# Fitting a minibinder to a PemK/MazF family toxin

A histidine near the target's C-terminus stands out in this site, offering a ring to pack against and nitrogens for hydrogen bonds beside a row of small alanines. The target is a type II toxin-antitoxin system PemK/MazF family toxin from Arcanobacterium, and the binder has 88 residues. All structures and binding effects described here are inferred by computation, not observed in experiments.

Target sequence: MNIWNRLTHTVVDIGKQTLTSAFKSSSSTTKKRQPRRVQPRQQTLPGPNQPACEYNLRQLGLPEFSYRPVRDATPDPGEVVWTWVPYEENDGRGKDRPVLVVAMYGPDHVVFAQTTSQDHDHDAQDEARWGRYWMDIGSGNWDAQHRPSEVRLNRLMITHINQIRRTGGQLDQAIFARVIAAIKHYLR

Starting binder: QDDDDLLLVKIEIRLLDDDDEIVTLEFSIPIRLLDSDGNGIQFITGRNDDGIDYDVAVFRDNDNYVIVIFFSFDGEDYEVTVTIPVPQ

Here is the predicted structure of the unmutated complex.
Amino acid sequence: MNIWNRLTHTVVDIGKQTLTSAFKSSSSTTKKRQPRRVQPRQQTLPGPNQPACEYNLRQLGLPEFSYRPVRDATPDPGEVVWTWVPYEENDGRGKDRPVLVVAMYGPDHVVFAQTTSQDHDHDAQDEARWGRYWMDIGSGNWDAQHRPSEVRLNRLMITHINQIRRTGGQLDQAIFARVIAAIKHYLR
Amino acid sequence: QDDDDLLLVKIEIRLLDDDDEIVTLEFSIPIRLLDSDGNGIQFITGRNDDGIDYDVAVFRDNDNYVIVIFFSFDGEDYEVTVTIPVPQ
């Protein structure tokens, strides 16, 4: 088994400025004292006949994200599927929506991020400033009109696999990779 | 699988801070070498020597590794994509 590490060095310049001379290393230390967080035991997961609920990161930890488009008996991470999603008011109302499966949770649950086919009338740069919690994911079989879709980056939900209807649609590997890295960044 | 060969990718990013001073950020990303059969995406979370948290996704696209890195610096969010050849 070869475990030798190789080093590759890549330089990226951001902005209009060409870096032709001096580099300045700066150490900016911001120390924040956080209140001690006392978490209860793990979140109660929704049953097979209950709707999706918010994924409580503090109780359940960061999901084990993966990309597994190979079909089996359960929905796979990387697929866009349909499920009933409660409104944020949590008043018993909701809507059937396409959602991106981002992880499995145990044998019977999936973690997902909701999608929308509506454009928020922002370009990608404006979305990075004002709508940074939505990322374009392209189009696919989950929308009958194949309209461009976006995924929400700052809210994960969990549901029982019995609440899922599969579409055969999935994200490309490259798009899924960007989505998950962004989700991890914004849920920090 | 945890004993796969590793490639250490050092990424330097040069940007301006709030005072228009050039800042160089360095991220050292350990990548497991993947074969060409598309073995998925590596997700890596870390913190560099300057205390900047980052999140990385790495996947193989033909003869290249594609590395997407997210981080925040000086109140701004950055997404940077770097492509490097798969070592032979």
């Amino acid at each position: 088994m070869n475990i030798w590490n190789r080093l590759t060095h890549t330089v990226v310049d951001i902005g209009k400025q060409t870096l032709t001379s001096a580099f300045k290393s700066s150490s900016s230390t911001t120390k924040k004292r956080q209140p001690r967080r006392v978490q209860p035991r793990q979140q109660t997961l929704p049953g097979p006949n209950q709707p999706a609920c918010e994924y409580n990161l503090r109780q359940l930890g960061l999901p084990e994200f993966s990309y597994r488009p190979v079909r089996d008996a359960t929905p796979d991470p990387g697929e866009v599927v349909w499920t009933w999603v409660p409104y944020e008011e949590n008043d018993g109302r909701g809507k059937d929506r396409p959602v991106l499966v981002v992880a499995m949770y145990g044998p019977d649950h999936v973690v997902f991020a909701q999608t929308t086919s509506q454009d928020h009338d922002h370009d990608a740069q404006d979305e990075a400033r004002w709508g940074r919690y939505w990322m374009d994911i392209g189009s696919g079989n989950w929308d009958a009109q194949h309209r461009p879709s976006e995924v929400r980056l700052n809210r994960l939900m969990i549901t029982h696999i019995n609440q899922i209807r599969r579409t055969g649609g999935q994200l490309d590997q490259a798009i899924f990779a960007r989505v998950i890295a962004a989700i991890k960044h914004y849920l920090r | 699988q945890d004993d796969d060969d590793l490639l250490l990718v050092k990424i330097e990013i040069r940007l301006l801070d709030d005072d228009d001073e050039i800042v160089t950020l360095e991220f050292s990303i350990p990548i497991r070498l993947l074969d060409s059969d598309g073995n998925g995406i590596q997700f890596i979370t870390g913190r560099n020597d300057d205390g900047i948290d980052y999140d990385v996704a790495v996947f193989r696209d033909n003869d290249n590794y594609v590395i997407v890195i997210f981080f925040s610096f000086d109140g701004e969010d950055y997404e940077v994509t770097v492509t490097i050849p798969v070592p032979q």

The binder's first strand pairs, backbone to backbone, with target residues R6 to I14. Its later strands lie against the helix running from Q173 to Y186, which carries that histidine, H185. Each step alters the current lead, the best design so far.

## Step 1: F to H at position 70

Binder F70, on strand 5, packs against the target's M135, A181, A182 and H185. Can a polar ring take its place?

The variant underperforms the starting design in silico. No reliable pose emerges, so its contacts are unknown, but histidine may be too polar for this largely nonpolar patch.

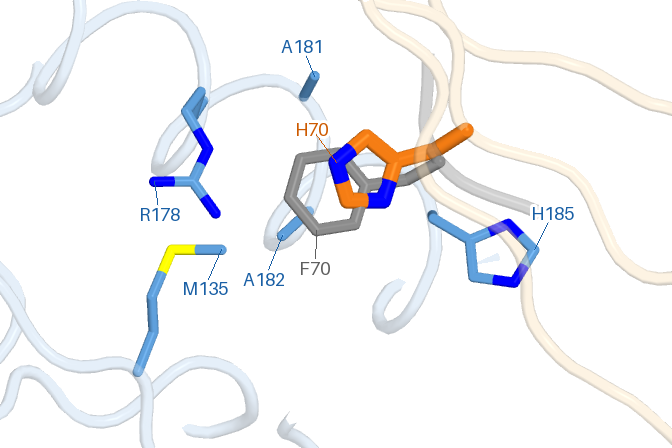
F to H at position 70 near target M135, A181, A182 and H185, with the old side chain gray, the new one orange and target residues blue. In every panel, a dashed line is a polar contact in that particular model; a bond that most other predictions lack is treated as absent in the text.

## Step 2: F to V at position 70

What if the same ring, with its contacts to M135, A181, A182 and H185, gives way to a small branched side chain?

Predicted affinity is much higher, and this becomes the current lead. V70 touches the target's F23, A181 and H185, while binder F43 gains S66 and binder I84 gains T8. Valine suits strands, and its smaller bulk probably lets the sheet settle against the helix.

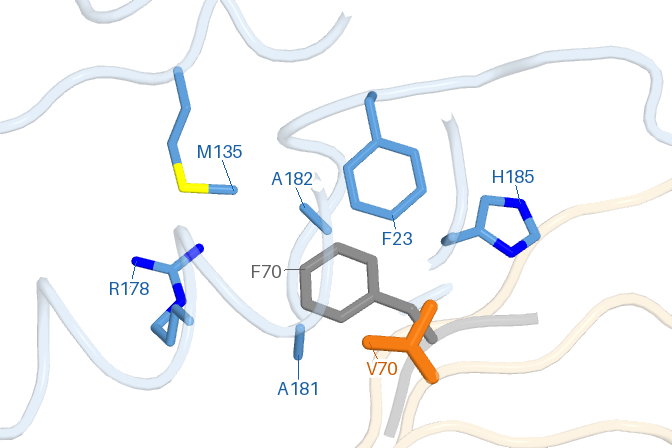
F to V at position 70, with target F23, M135, A181, A182 and H185.

## Step 3: I to V at position 13

Binder I13, on strand 1, rests against target I14. Does removing one carbon matter?

The variant outperforms the current lead in silico and replaces it. V13 still touches I14. Binder V70 gains packing on A182, while E12 loses it on H9 and I84 on T8. These mixed shifts do not clearly explain the gain.

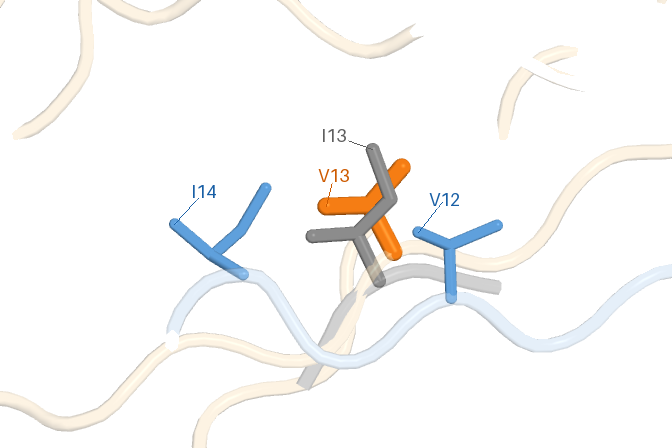
I to V at position 13, beside target V12 and I14.

## Step 4: R to H at position 60

Binder R60, on strand 4, only grazes target Q173. What does histidine do here?

Predicted affinity is about the same, so the change is not kept. H60 is just as peripheral, which may explain the tolerance, although the pose moves and some backbone pairing along strand 1 rearranges.

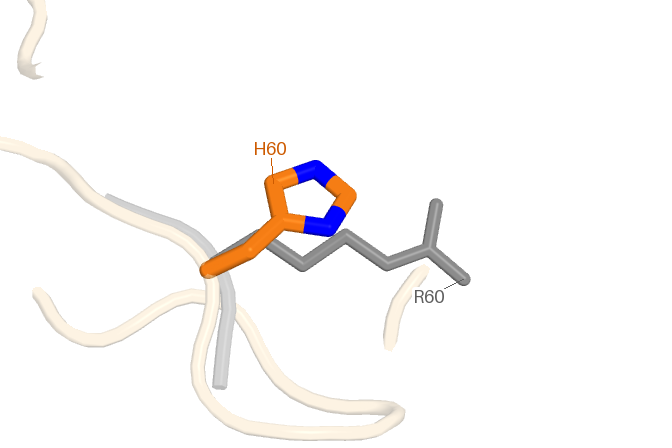
R to H at position 60, with the old binder overlaid on the new pose and no target residue near enough to draw.

## Step 5: F to Y at position 43

Binder F43, on strand 3, nestles among the target's F65, S66, F176 and I180. How does an added hydroxyl fare?

Predicted affinity is far lower. The binder shifts, and Y43 meets A177, I180 and K184, leaving both target phenylalanines behind. The oily pocket probably has no room or partner for the hydroxyl.

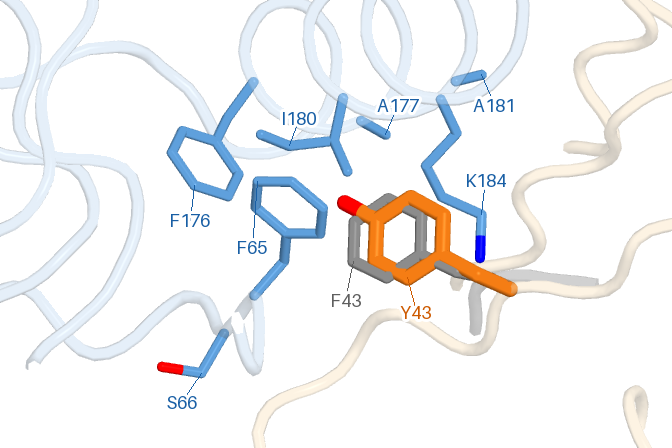
F to Y at position 43, among target F65, S66, F176, I180 and K184.

## Step 6: D to K at position 55

Binder D55, on strand 4, forms a salt bridge with target R188, hydrogen-bonds to the H185 backbone and touches A181 and K184. What follows from reversing its charge?

This design badly underperforms in silico and yields no dependable pose. Lysine cannot make that salt bridge and is likely repelled by K184 and R188.

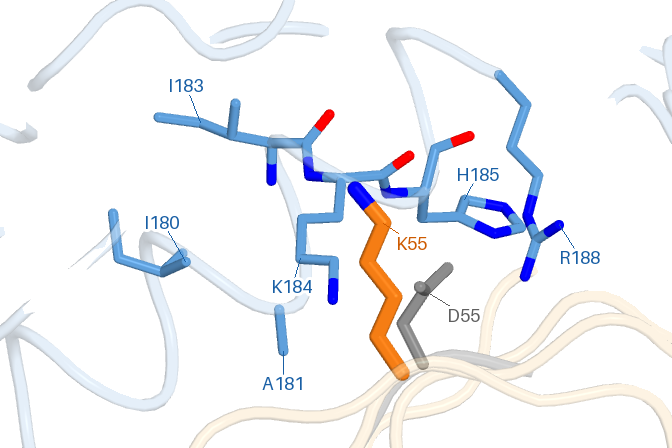
D to K at position 55, overlaid on the earlier pose near target K184, H185 and R188.

## Step 7: F to P at position 43

Can proline stand in for the binder ring that contacts F65, S66, F176 and I180?

Predicted affinity is much lower, and the binder's placement is uncertain. Proline is too short to fill a phenylalanine's space, and its missing backbone NH may also disrupt the sheet.

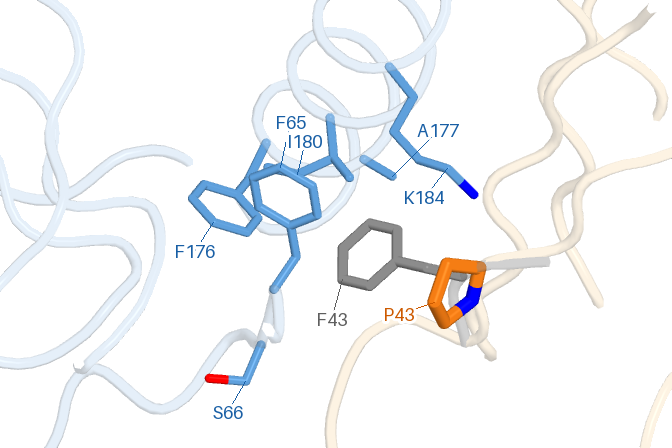
F to P at position 43, with target F65, S66, F176 and I180.

## Step 8: I to F at position 11

Binder I11, on strand 1, makes only glancing contact with target T10. What happens with a larger side chain?

The variant underperforms in silico. F11 finds no consistent target contact, so the interface offers little explanation. The ring may instead disturb the binder's own packing.

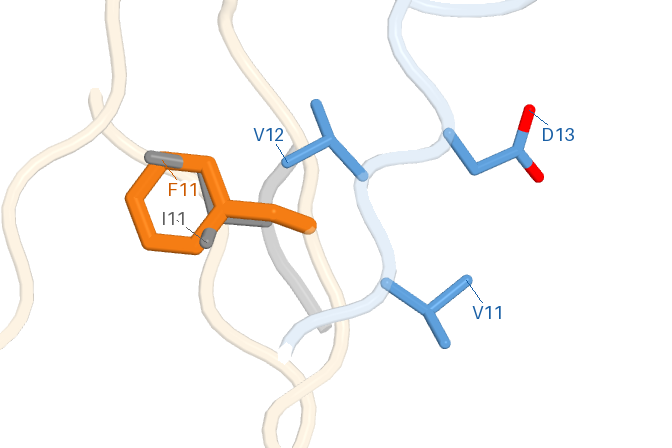
I to F at position 11, with the old binder overlaid on the new pose near target V11, V12 and D13.

## Step 9: V to T at position 82

Binder V82, on strand 6, leans on target T10. Does a polar residue of similar shape behave differently?

Predicted affinity hardly moves, and the current lead stays. T82 touches target V12 instead, and binder V70 loses A182. Preserving the branched shape may be enough here.

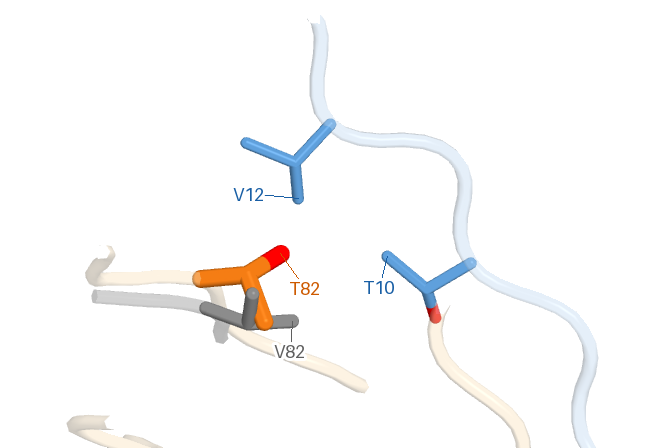
V to T at position 82, beside target T10 and V12.

## Step 10: N to F at position 39

Binder N39, in a loop, hydrogen-bonds to target Q173 through its backbone. What does an aromatic side chain do there?

The two designs are about level in silico, so N39 remains. F39 keeps the bond and reaches the target's Y67, P69 and V70, while binder I41 loses F176. That loss may offset the added packing.

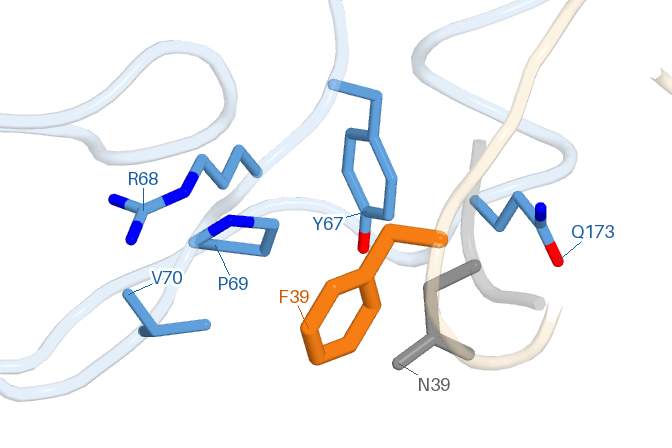
N to F at position 39, with target Y67, P69, V70 and Q173.

## Step 11: F to L at position 43 and F to V at position 59

Binder F43 contacts F65, S66, F176 and I180, while F59, on strand 4, covers Q173, A174 and A177. What if both rings become smaller aliphatic groups?

The pair has far lower predicted affinity. In a shifted pose, L43 touches F65, I180 and K184 but misses F176, and V59 loses A174. Reduced coverage of the helix is a plausible cause, though neither change can be blamed alone.

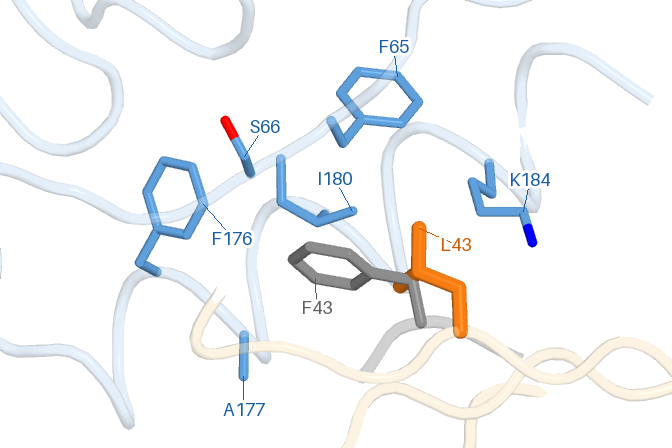
F to L at position 43, one of the two changes, with target F65, F176, I180 and K184.

## Step 12: F to Y at position 59 and T to I at position 81

Binder F59 lies over Q173, A174 and A177, and T81, on strand 6, has no lasting target contact. How do these changes fare together?

They outperform the current lead in silico, and both carry forward. Y59 keeps the same partners, I81 packs against R178, and binder P30 gains W4, though V70 loses A182. Isoleucine may benefit from the arginine's hydrocarbon stem, but the two contributions cannot be separated.

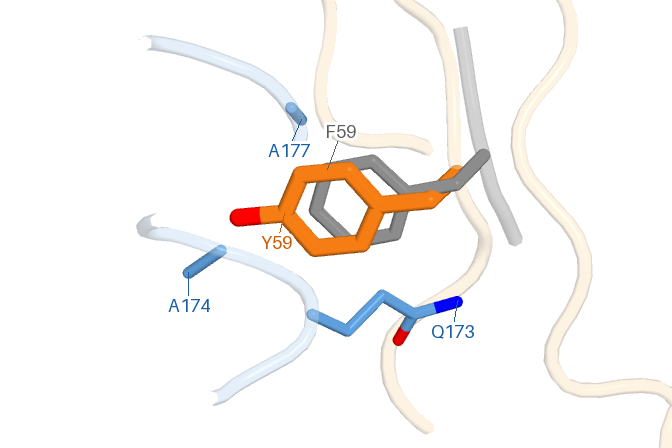
F to Y at position 59, one of the two changes, with target Q173, A174 and A177.

## Step 13: E to W at position 79

Binder E79, on strand 6, touches target F23 and forms a salt bridge with R178. What comes of trading charge for bulk?

Predicted affinity ends up far lower. W79 contacts M135, R178 and A182, but the salt bridge disappears and the pose moves. Binder L8 also loses W4, L7 and its backbone bond to T8, suggesting that the large ring disturbs the fit well beyond its own site.

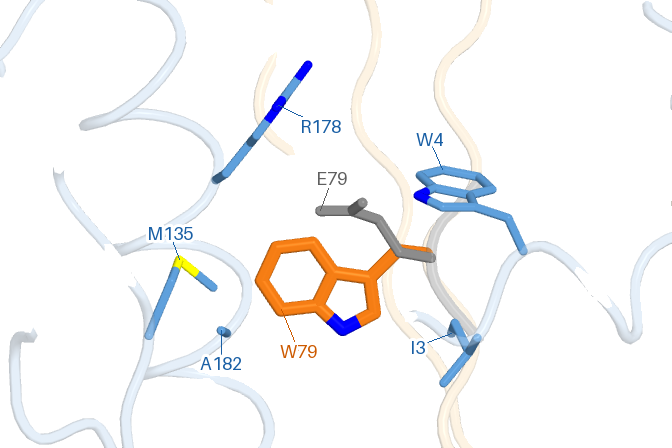
E to W at position 79, with the old binder overlaid on the new pose near target W4, M135, R178 and A182.

## Step 14: L to D at position 7

Binder L7, on strand 1, lies against target R6. How does an acid compare?

There is no clear difference in silico, and L7 stays. D7 forms a salt bridge with R6, and a few contacts appear near the binder's C-terminus. At this edge, the charge pair may only repay the cost of shedding water.

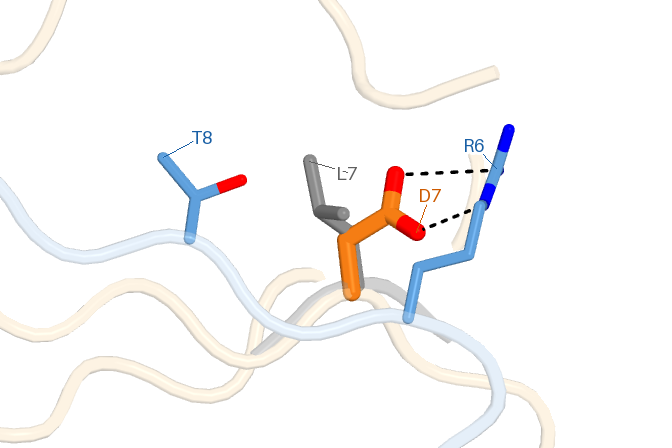
L to D at position 7, beside target R6 and T8.

## Step 15: V to L at position 70 and F to N at position 71

Binder V70 sits against A181 and H185, while F71 merely brushes H185. What results from changing both neighbours?

The variant underperforms by a wide margin in silico and adopts a different pose. L70 contacts A182 and H185, and N71 remains marginal. Leucine might crowd the helix, or losing F71 might weaken the binder's fold; this step cannot tell which.

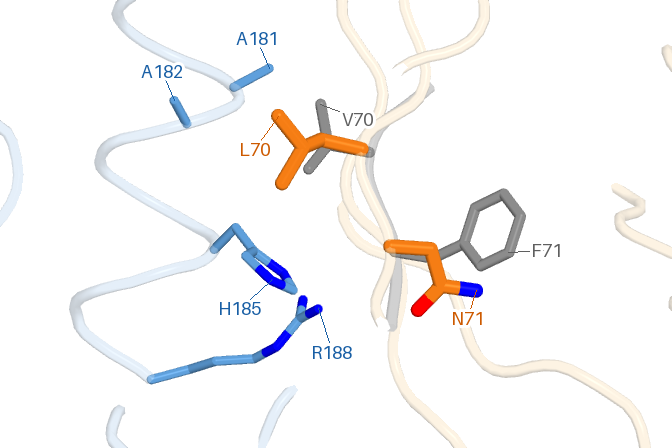
V to L at position 70 and F to N at position 71, with the old binder overlaid on the new pose near target A181, A182, H185 and R188.

## Step 16: V to A at position 70

What happens when binder V70, touching A181 and H185, shrinks to a methyl group?

Predicted affinity is lower. The pose shifts, A70 contacts W4 and A181 but not H185, and binder L8 loses packing and its backbone bond to T8. Alanine probably underfills the space.

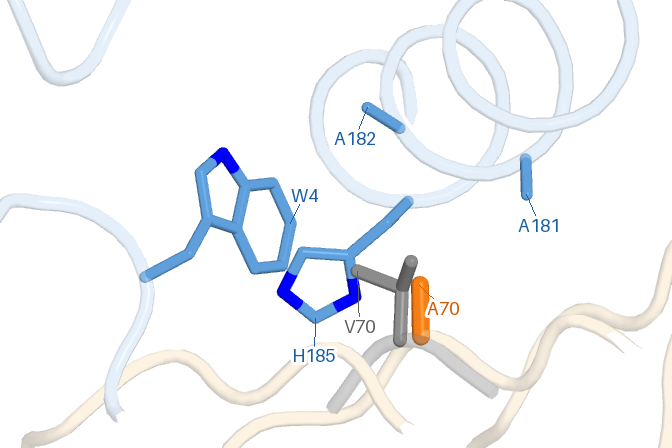
V to A at position 70, with the old binder overlaid on the new pose near target W4, A181 and H185.

## What this target wants from a binder

The best design comes from step 12 and carries V13, Y59, V70 and I81. Its predicted affinity is far higher than the starting design's, and its interface is modelled with confidence.

Final binder: QDDDDLLLVKIEVRLLDDDDEIVTLEFSIPIRLLDSDGNGIQFITGRNDDGIDYDVAVYRDNDNYVIVIVFSFDGEDYEVIVTIPVPQ

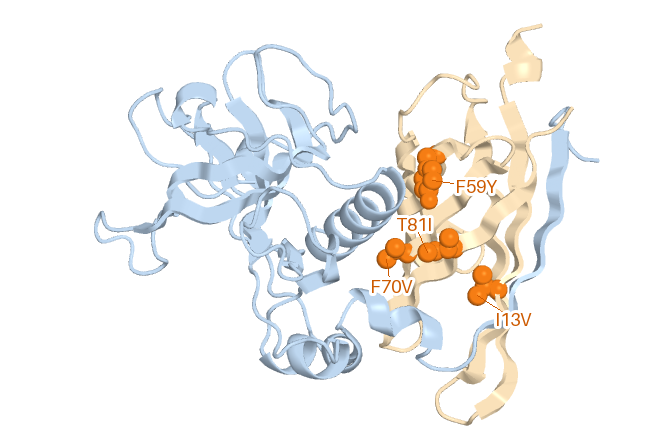
The final complex, with the target pale blue, the binder pale orange and side chains that differ from the start as orange spheres.

The predictions favor a binder that pairs its first strand with target R6 to I14 and lays its sheet against the C-terminal helix. At binder position 70, facing A181 and H185, they favor compact, nonpolar valine over phenylalanine, histidine or alanine. Position 43 does best with phenylalanine against F65, F176 and I180. Acids at 55 and 79 complement target R188 and R178, while binder S72 and D77, never varied, hydrogen-bond to H185.

Valine is preferred to isoleucine at 13, and tyrosine at 59 and isoleucine at 81 are supported as a pair. Positions 7, 39, 60 and 82 tolerate the changes tried, and extra contacts there bring no predicted gain. The predictions argue against tyrosine or proline at 43, lysine at 55, tryptophan at 79, phenylalanine at 11, and shrinking both rings at 43 and 59 together.